The target was the gamma subunit of sarcosine oxidase from Tropicimonas, or possibly one domain of it. Its binding site combined a hydrophobic patch with a rim of arginines.

Target sequence: MSDAARVTAVASGAPAAQVDCLPIQGMITLRGQPTEVAEAIRAATGCGLPEQRGIVFEGERGVAWMSPDEWLLLMPQEMVSECLATLAGELSSSHHLAVEVSDARAMFRISGTGAREALARVCPVDLSPATFAAGEIRRTRLAQVPAAFWIGADGAFRLVCFRSVARYAQDVLENAASGAPVGFFPEG

The binder was a 67-residue helical minibinder that started as: NAELEEAIRRTAALNRRLLREFQRREDESGGGYDPVFDSPLYREVMATKRLAFAQLEELARRRAAAQ

In silico complex, binder last:
Amino acid sequence: MSDAARVTAVASGAPAAQVDCLPIQGMITLRGQPTEVAEAIRAATGCGLPEQRGIVFEGERGVAWMSPDEWLLLMPQEMVSECLATLAGELSSSHHLAVEVSDARAMFRISGTGAREALARVCPVDLSPATFAAGEIRRTRLAQVPAAFWIGADGAFRLVCFRSVARYAQDVLENAASGAPVGFFPEG
Amino acid sequence: NAELEEAIRRTAALNRRLLREFQRREDESGGGYDPVFDSPLYREVMATKRLAFAQLEELARRRAAAQ
């Protein structure tokens, strides 16, 4: 089978959403009391403390709300050591947990006009644009596994899950993305 | 197609109500992953989503066949 025939078949049946497993991303799990971690988060990321179910970015660094006492800090992998040192210094007299989880997580980029519908098929989240937008994060279940997702600066979805289930997650996402959009959200 | 379109509207309305209640229960749990994802409500949310997509796919097939 020629490369041209394979490219033509993919183009004619190409999904409206594309799923990419990203290279390792810098990630830190931070647990503590909100009033005690806010200054450390700002020192490490430049970000203020996000609202419930919020995610905020300053440049390449970000902070996602995961629970009342848990945040996921996001950054380029080369910055993780510096951010950990900053957190350790700022929180030296506070009860906390700060752990690099970069290699314990997988991150996906889901892009294209069908991305919202693809996620809506497999997550118990209202993904209408009026209900879910940039600046929001949902910690949820992707089919049978825990996951969290948000909309990145490029307008594509980012989804994080445990590395141990990355293959399952990719299969679920690609299967959900394989169909043509059917207008599940009224605007398309 | 009118009957199918009405069924789609009913399914969408039910799914929105179930998702609102599901999110309310998530909020009560503090927003973390918890037993709400092992509940009858979770199963109803996902079943209703599957039905909604199946109905929309059927509508798309009917419209394509009418070309």
């Amino acid at each position: 089978m020629s490369d041209a025939a394979r490219v033509t078949a993919v183009a004619s049946g190409a999904p409206a959403a594309q799923v990419d497993c990203l290279p390792i991303q810098g990630m830190i799990t931070l647990r503590g009391q909100p009033t005690e971690v806010a200054e450390a988060i700002r020192a490490a990321t430049g970000c203020g403390l996000p609202e419930q179910r919020g995610i905020v970015f300053e440049g390449e660094r970000g902070v996602a709300w995961m629970s009342p006492d848990e945040w996921l800090l996001l950054m380029p992998q080369e910055m993780v050591s510096e951010c950990l040192a900053t957190l350790a210094g700022e929180l030296s007299s506070s009860h906390h947990l700060a752990v690099e989880v970069s290699d314990a997580r997988a991150m996906f980029r889901i892009s294209g006009t069908g991305a919202r519908e693809a996620l809506a098929r497999v997550c118990p989240v209202d993904l209408s644009p009026a209900t879910f937008a940039a600046g929001e994060i949902r910690r949820t279940r992707l089919a049978q596994v825990p996951a969290a997702f948000w909309i990145g600066a490029d307008g594509a979805f980012r989804l994080v899950c445990f590395r141990s289930v990355a293959r399952y997650a990719q299969d679920v996402l690609e299967n959900a993305a394989s169909g043509a959009p059917v207008g599940f959200f009224p605007e398309g | 197609n009118a009957e199918l379109e009405e069924a789609i509207r009913r399914t969408a309305a039910l799914n929105r109500r179930l998702l609102r209640e599901f999110q309310r229960r998530e909020d009560e749990s503090g927003g973390g992953y918890d037993p709400v994802f092992d509940s009858p409500l979770y199963r109803e949310v996902m079943a209703t989503k599957r039905l909604a997509f199946a109905q929309l796919e059927e509508l798309a097939r009917r419209r394509a066949a009418a070309q």

All structures and binding outcomes here came from computed models of the complex, not from measurements.

The site centered on a target loop, C123 to D126, that included the proline P124. On one side lay the target's helical residues E117, A120 and R121, along with the hydrophobic V182 and F184. On the other lay an arginine-rich strand, R138 to R141, with R53 and the stretch from W65 to P68 nearby.

In the starting model, the binder's L19, F22, F37, Y42, V45 and M46 gathered around target P124. Farther along helix 3, binder F53 lay against target E117, A120, R121, V182 and F184, while acidic binder side chains paired with the site's arginines. Each new design was made from the best one so far, the parent sequence, and compared with it.

The first design combined F22W, Y42E, F53Y and L56I, and against the parent sequence it likely lost on binding by a wide margin. It could not be placed on the target reliably, so its new contacts were unknown. In the parent, binder F22 and Y42 had covered target P124, and binder F53 and L56 had covered target V182 and F184. A charged glutamate or a bulkier ring could have disrupted that packing, but no one mutation could be blamed.

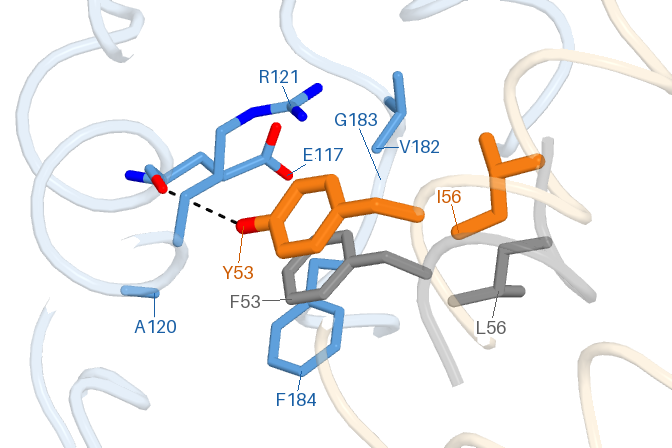
F53Y and L56I near target E117, A120, R121, V182 and F184, with old side chains in gray, new ones in orange and target residues in blue. Here and below, any dashes link polar atoms that lie close in one sampled model; the text follows the consensus of the predictions, so the two can differ.

If tested, a design with G32P, F37M, M46L and E57Q was expected to come out far behind the parent sequence. Binder F37 had packed against target P124, T140 and R141 and made a backbone hydrogen bond to R141. Methionine kept only the R141 packing. Binder L46 lost the hold that M46 had on target V122 to P124, and Q57 gave up the salt bridge to target R121. The new proline did rest on target R139, but that apparently could not offset such widespread losses.

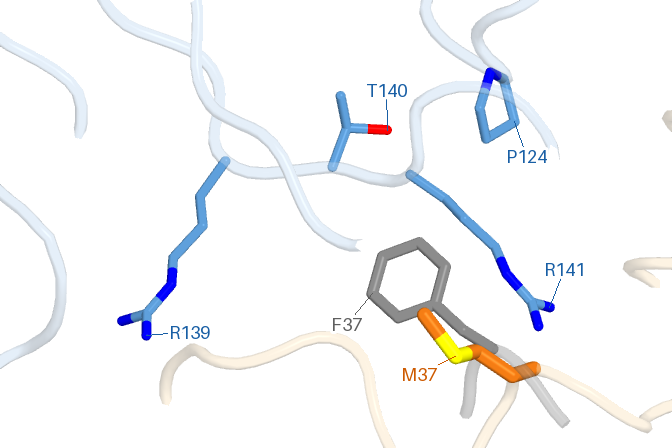
F37M beside target P124, R139, T140 and R141.

With Q23E alone, the binder's predicted affinity held steady. The glutamine had hydrogen-bonded to target R138. A glutamate might seem a natural partner for an arginine, yet it only grazed target R53, D126 and R138, perhaps because the negative D126 countered the attraction. The mutation was not kept.

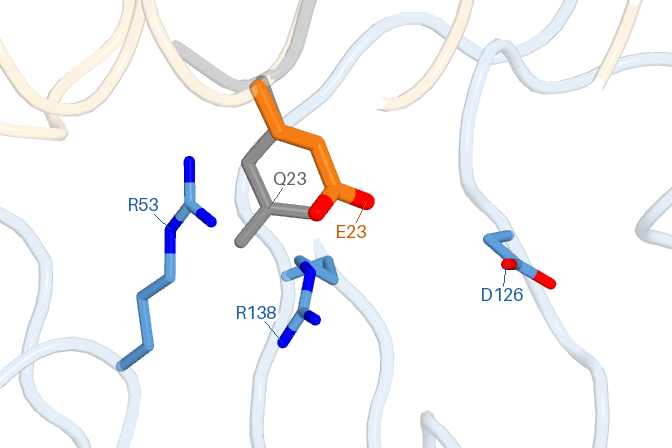
Q23E among target R53, D126 and R138.

Introducing E26Q and A52V raised the binder's predicted affinity. On helix 1, position 26 exchanged a salt bridge with target R138 for a hydrogen bond to the backbone of target R139. Unlike glutamate, glutamine can donate a hydrogen bond as well as accept one. On helix 3, valine offered target F184 more hydrophobic surface than alanine had. Either change could have outweighed the loss of binder D38's salt bridge and some of binder K49's hydrogen bonds. This design became the parent sequence.

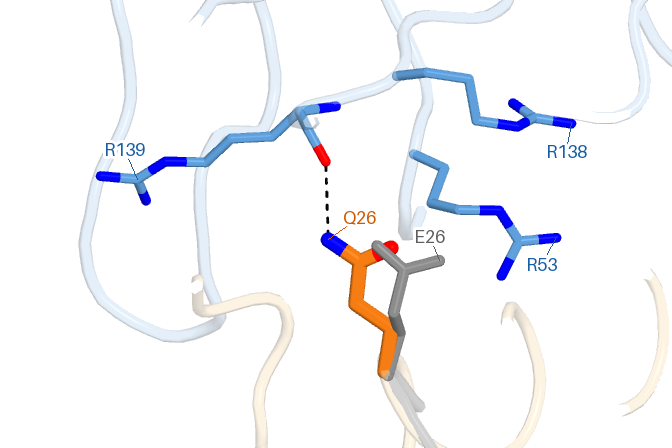
E26Q with target R53, R138 and R139.

Q55L, compared with the new parent sequence, was predicted to preserve affinity. Neither side chain at this helix 3 position made lasting contact with the target. The salt bridge from binder D38 to target R141 reappeared without evident benefit, and the parent stayed as it was.

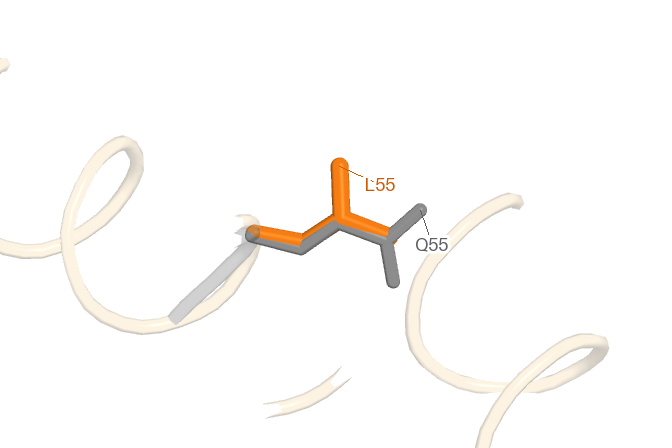
Q55L on the binder, with no target residue close enough to draw.

Next came R20K with F22L, which likely tied with the parent sequence on binding. Binder position 20 stayed off the interface, and leucine at 22 met target P124 as phenylalanine had, suggesting that this contact did not need an aromatic ring. Binder Y33 and Y42 picked up hydrogen bonds, but the design was not carried forward.

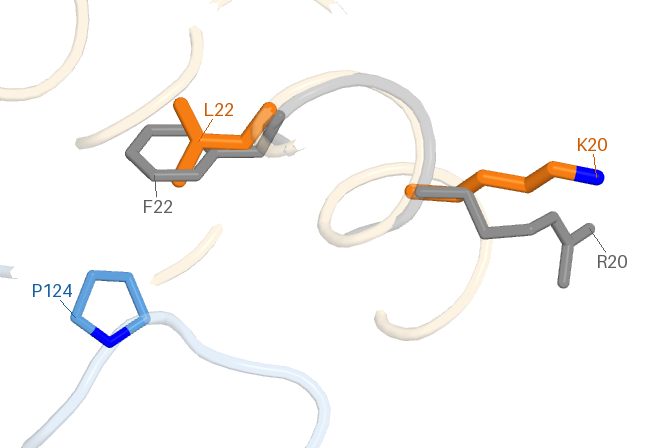
F22L and R20K, shown with target P124.

A design carrying L19I, F37L, Y42F and K49R was expected to finish behind the parent sequence. Binder I19 no longer reached target P124, and L37 made none of the steady contacts of the phenylalanine it replaced. The other mutations looked milder: F42 still covered target P124, and R49 hydrogen-bonded to the backbone of target A120 and C123. Thinner packing around the proline was a plausible cause, though the mutations were not separated.

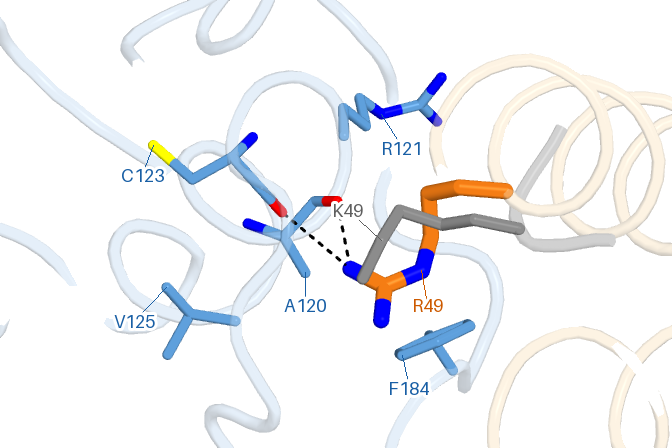
K49R near target A120, R121, C123, V125 and F184.

When the binder carried R20K, D38N, E44A and Q55L, its computed affinity rose. The contacts did not readily explain why. Binder positions 20, 44 and 55 had no stable contact with the target, and position 38 only brushed target R141 before and after. Elsewhere, binder K49 regained a hydrogen bond to the backbone of target C123, while binder Q23 lost its bond to target R138. All four mutations passed into the parent sequence.

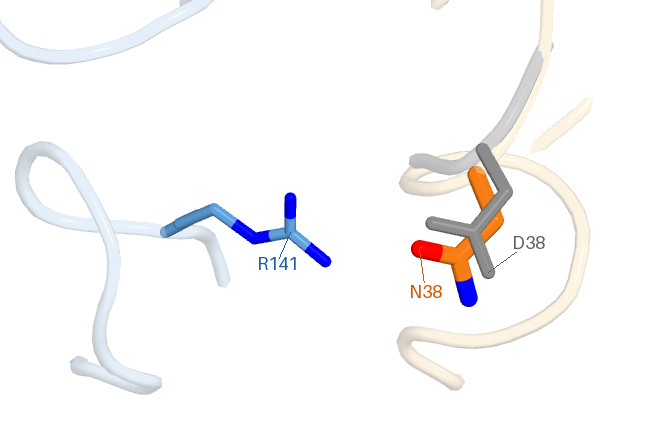
D38N beside target R141.

F37D with F53R, compared with this parent sequence, was predicted to reduce affinity greatly. Aspartate at binder position 37 kept the backbone hydrogen bond to target R141 but lost the ring's packing against target P124, T140 and R141. Arginine at 53 still lay against target R121 and V182, but it gave up target E117, A120 and F184 and brought a positive charge close to that of R121. Lost hydrophobic contact and charge repulsion could both have contributed, and neither mutation was kept.

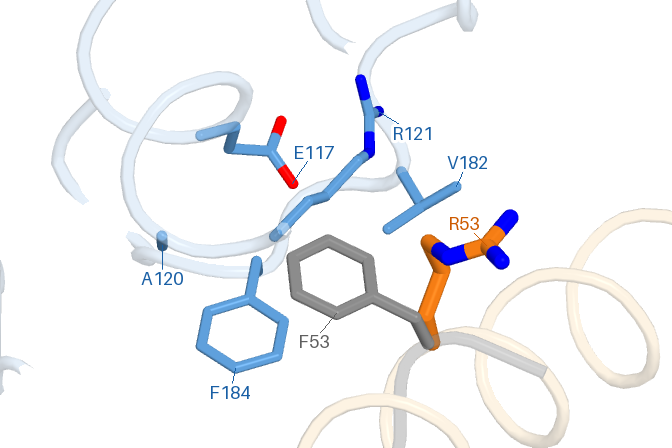
F53R near target E117, A120, R121, V182 and F184.

Introducing D27L, G31I, N38G and L56I sharply lowered the predicted affinity. Binder D27 had formed a salt bridge with target R53. Leucine lay against target Q52, R53 and W65 but could not pair with the charge. Binder I56 kept its contacts with target V182 and F184, while I31 and G38 made no steady ones. Removing a glycine from the binder's loop and adding one to helix 2 may also have unsettled the backbone, since glycine suits tight turns better than helices.

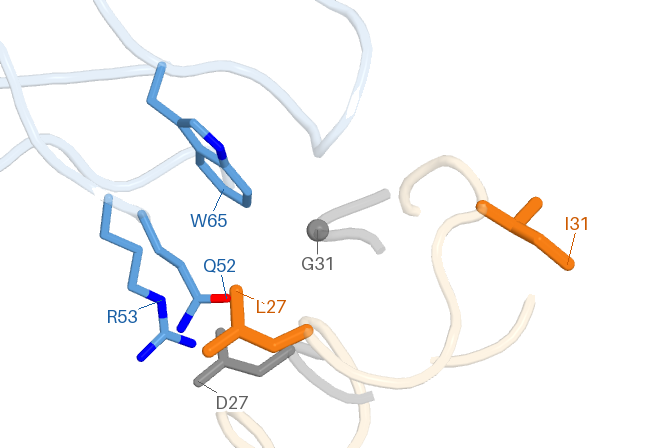
D27L and G31I near target Q52, R53 and W65.

F22L on its own was predicted to preserve the affinity of the parent sequence. Leucine again sat against target P124, direct support for the idea that a smaller hydrophobic side chain sufficed here. New hydrogen bonds from binder Q23 to target R138 and from binder Y42 to target R141 brought no clear advantage, and the parent retained its phenylalanine.

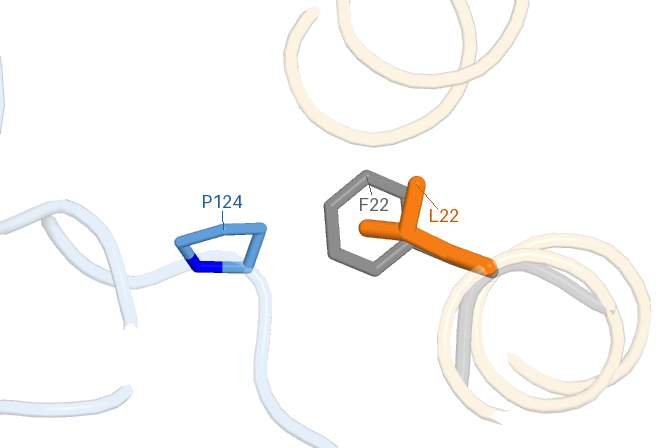
F22L next to target P124.

Against the parent sequence, the single mutation G32N likely won on binding. Neither residue at this binder loop position held a contact with the target, but its neighbor changed partners. Binder Y33 left target P146, settled against target S67 and hydrogen-bonded to the backbone of target M66. Asparagine is less flexible than glycine yet comfortable in turns, so it may have favored a loop shape that positioned the tyrosine. G32N joined the parent sequence.

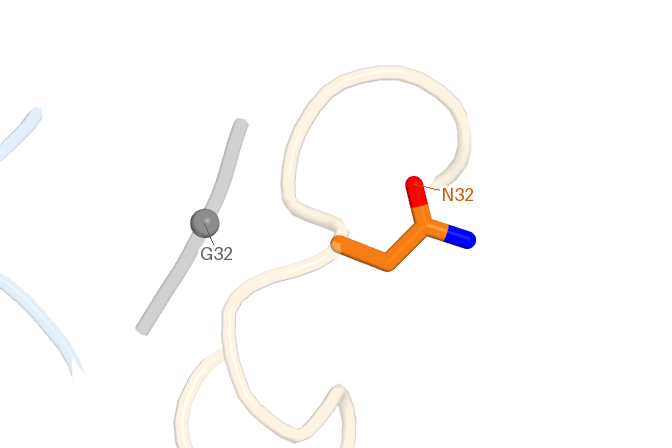
G32N, with the old binder laid onto the new pose and no target residue near enough to draw.

If tested together, Q23E and Y33R were expected to trail the parent sequence. Arginine at 33 lost the tyrosine's contacts with target M66 and S67 and only skimmed target R139, which shares its positive charge. Binder E23 no longer packed against target R53, and binder Q26 lost its hydrogen bond to target R139. Because Q23E had been neutral in an earlier parent, Y33R was the likelier cause.

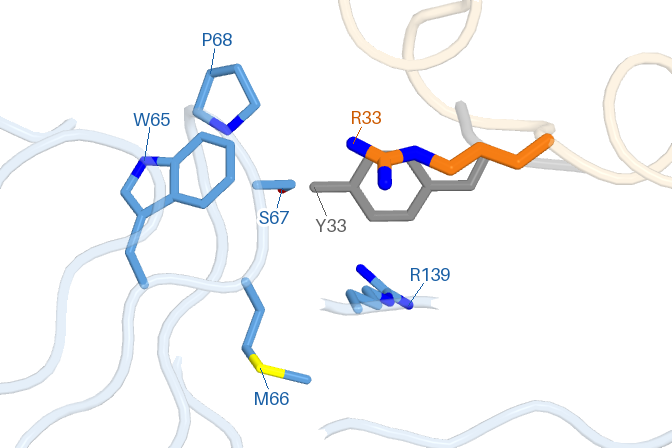
Y33R near target W65, M66, S67, P68 and R139.

With L19M, Q23N, Y33F and F53L in the binder, modelled affinity fell steeply. Leucine at 53 still touched target R121 and F184 but did not span E117, A120 and V182 as the ring had. Binder F33, lacking tyrosine's hydroxyl, lost the bond to target M66. Binder M19 slipped off target P124, and the shorter N23 scarcely reached target R53. Any of these could have contributed.

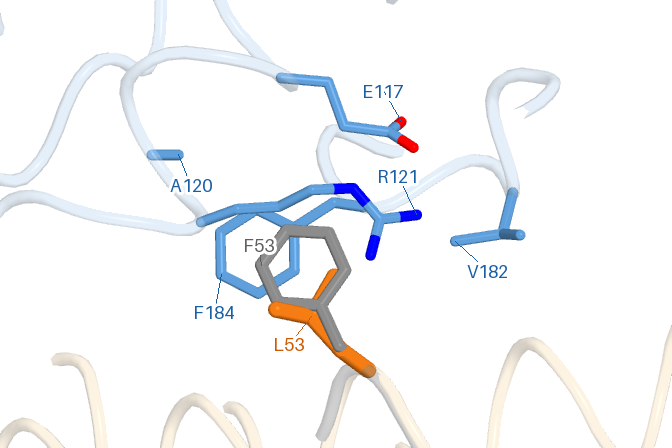
F53L among target E117, A120, R121, V182 and F184.

The combination of F22L, Q26L, P35D and K49Q was predicted to leave affinity about where the parent sequence had it. Binder Q49 kept the lysine's hydrogen bonds to the backbone of target A120 and C123, suggesting that a donor mattered more there than a charge. Binder L22 stayed on target P124, L26 lost the bond to target R139, and D35 remained clear of the interface. These mutations were not adopted.

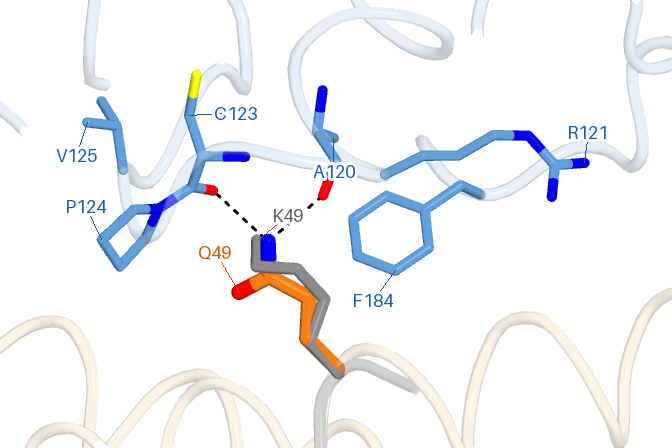
K49Q with target A120, R121, C123, P124, V125 and F184.

The best design overall was the one completed by G32N: NAELEEAIRRTAALNRRLLKEFQRRQDESGGNYDPVFNSPLYRAVMATKRLVFALLEELARRRAAAQ

It carried R20K, E26Q, G32N, D38N, E44A, A52V and Q55L, and it was predicted to bind far better than the starting design. Its interface was modelled with confidence, retained the original hydrophobic core and included a hydrogen bond from binder N38 to target R141.

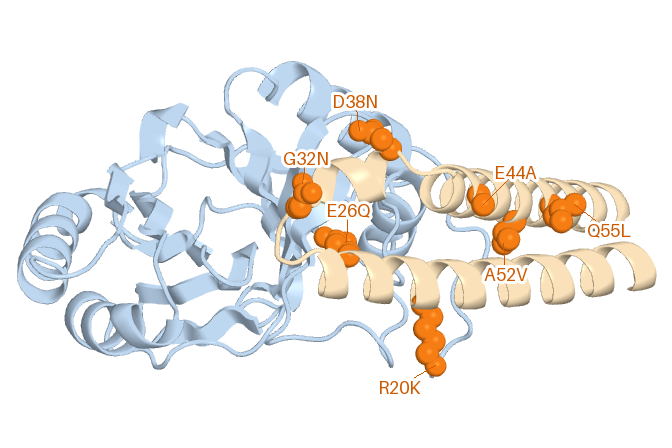
The whole final complex, with the target in pale blue, the binder in pale orange and the side chains that differ from the start as orange spheres.

For this target, the predictions favored hydrophobic cover over two patches. Binder L19, F22, F37, Y42, V45 and M46 surrounded target P124, while binder V52, F53 and L56 covered the area around target F184. The phenylalanines at 37 and 53 looked most worth keeping: every design that replaced either fell behind, though always with other mutations present. At 22, leucine served about as well as the ring.

Around that core, the models favored a hydrogen bond donor at binder position 49 for the backbone of target A120 and C123, and tyrosine at 33, preceded by asparagine, to reach the backbone of target M66. The best design also kept acids at 27 and 57 opposite target R53 and R121, but had neutral amides at 26 and 38, so not every target arginine appeared to need a salt bridge. The predictions argued against thinning the packing at 19, 37, 46 or 53, placing a charge in the hydrophobic core, and setting a binder arginine beside target R121 or R139.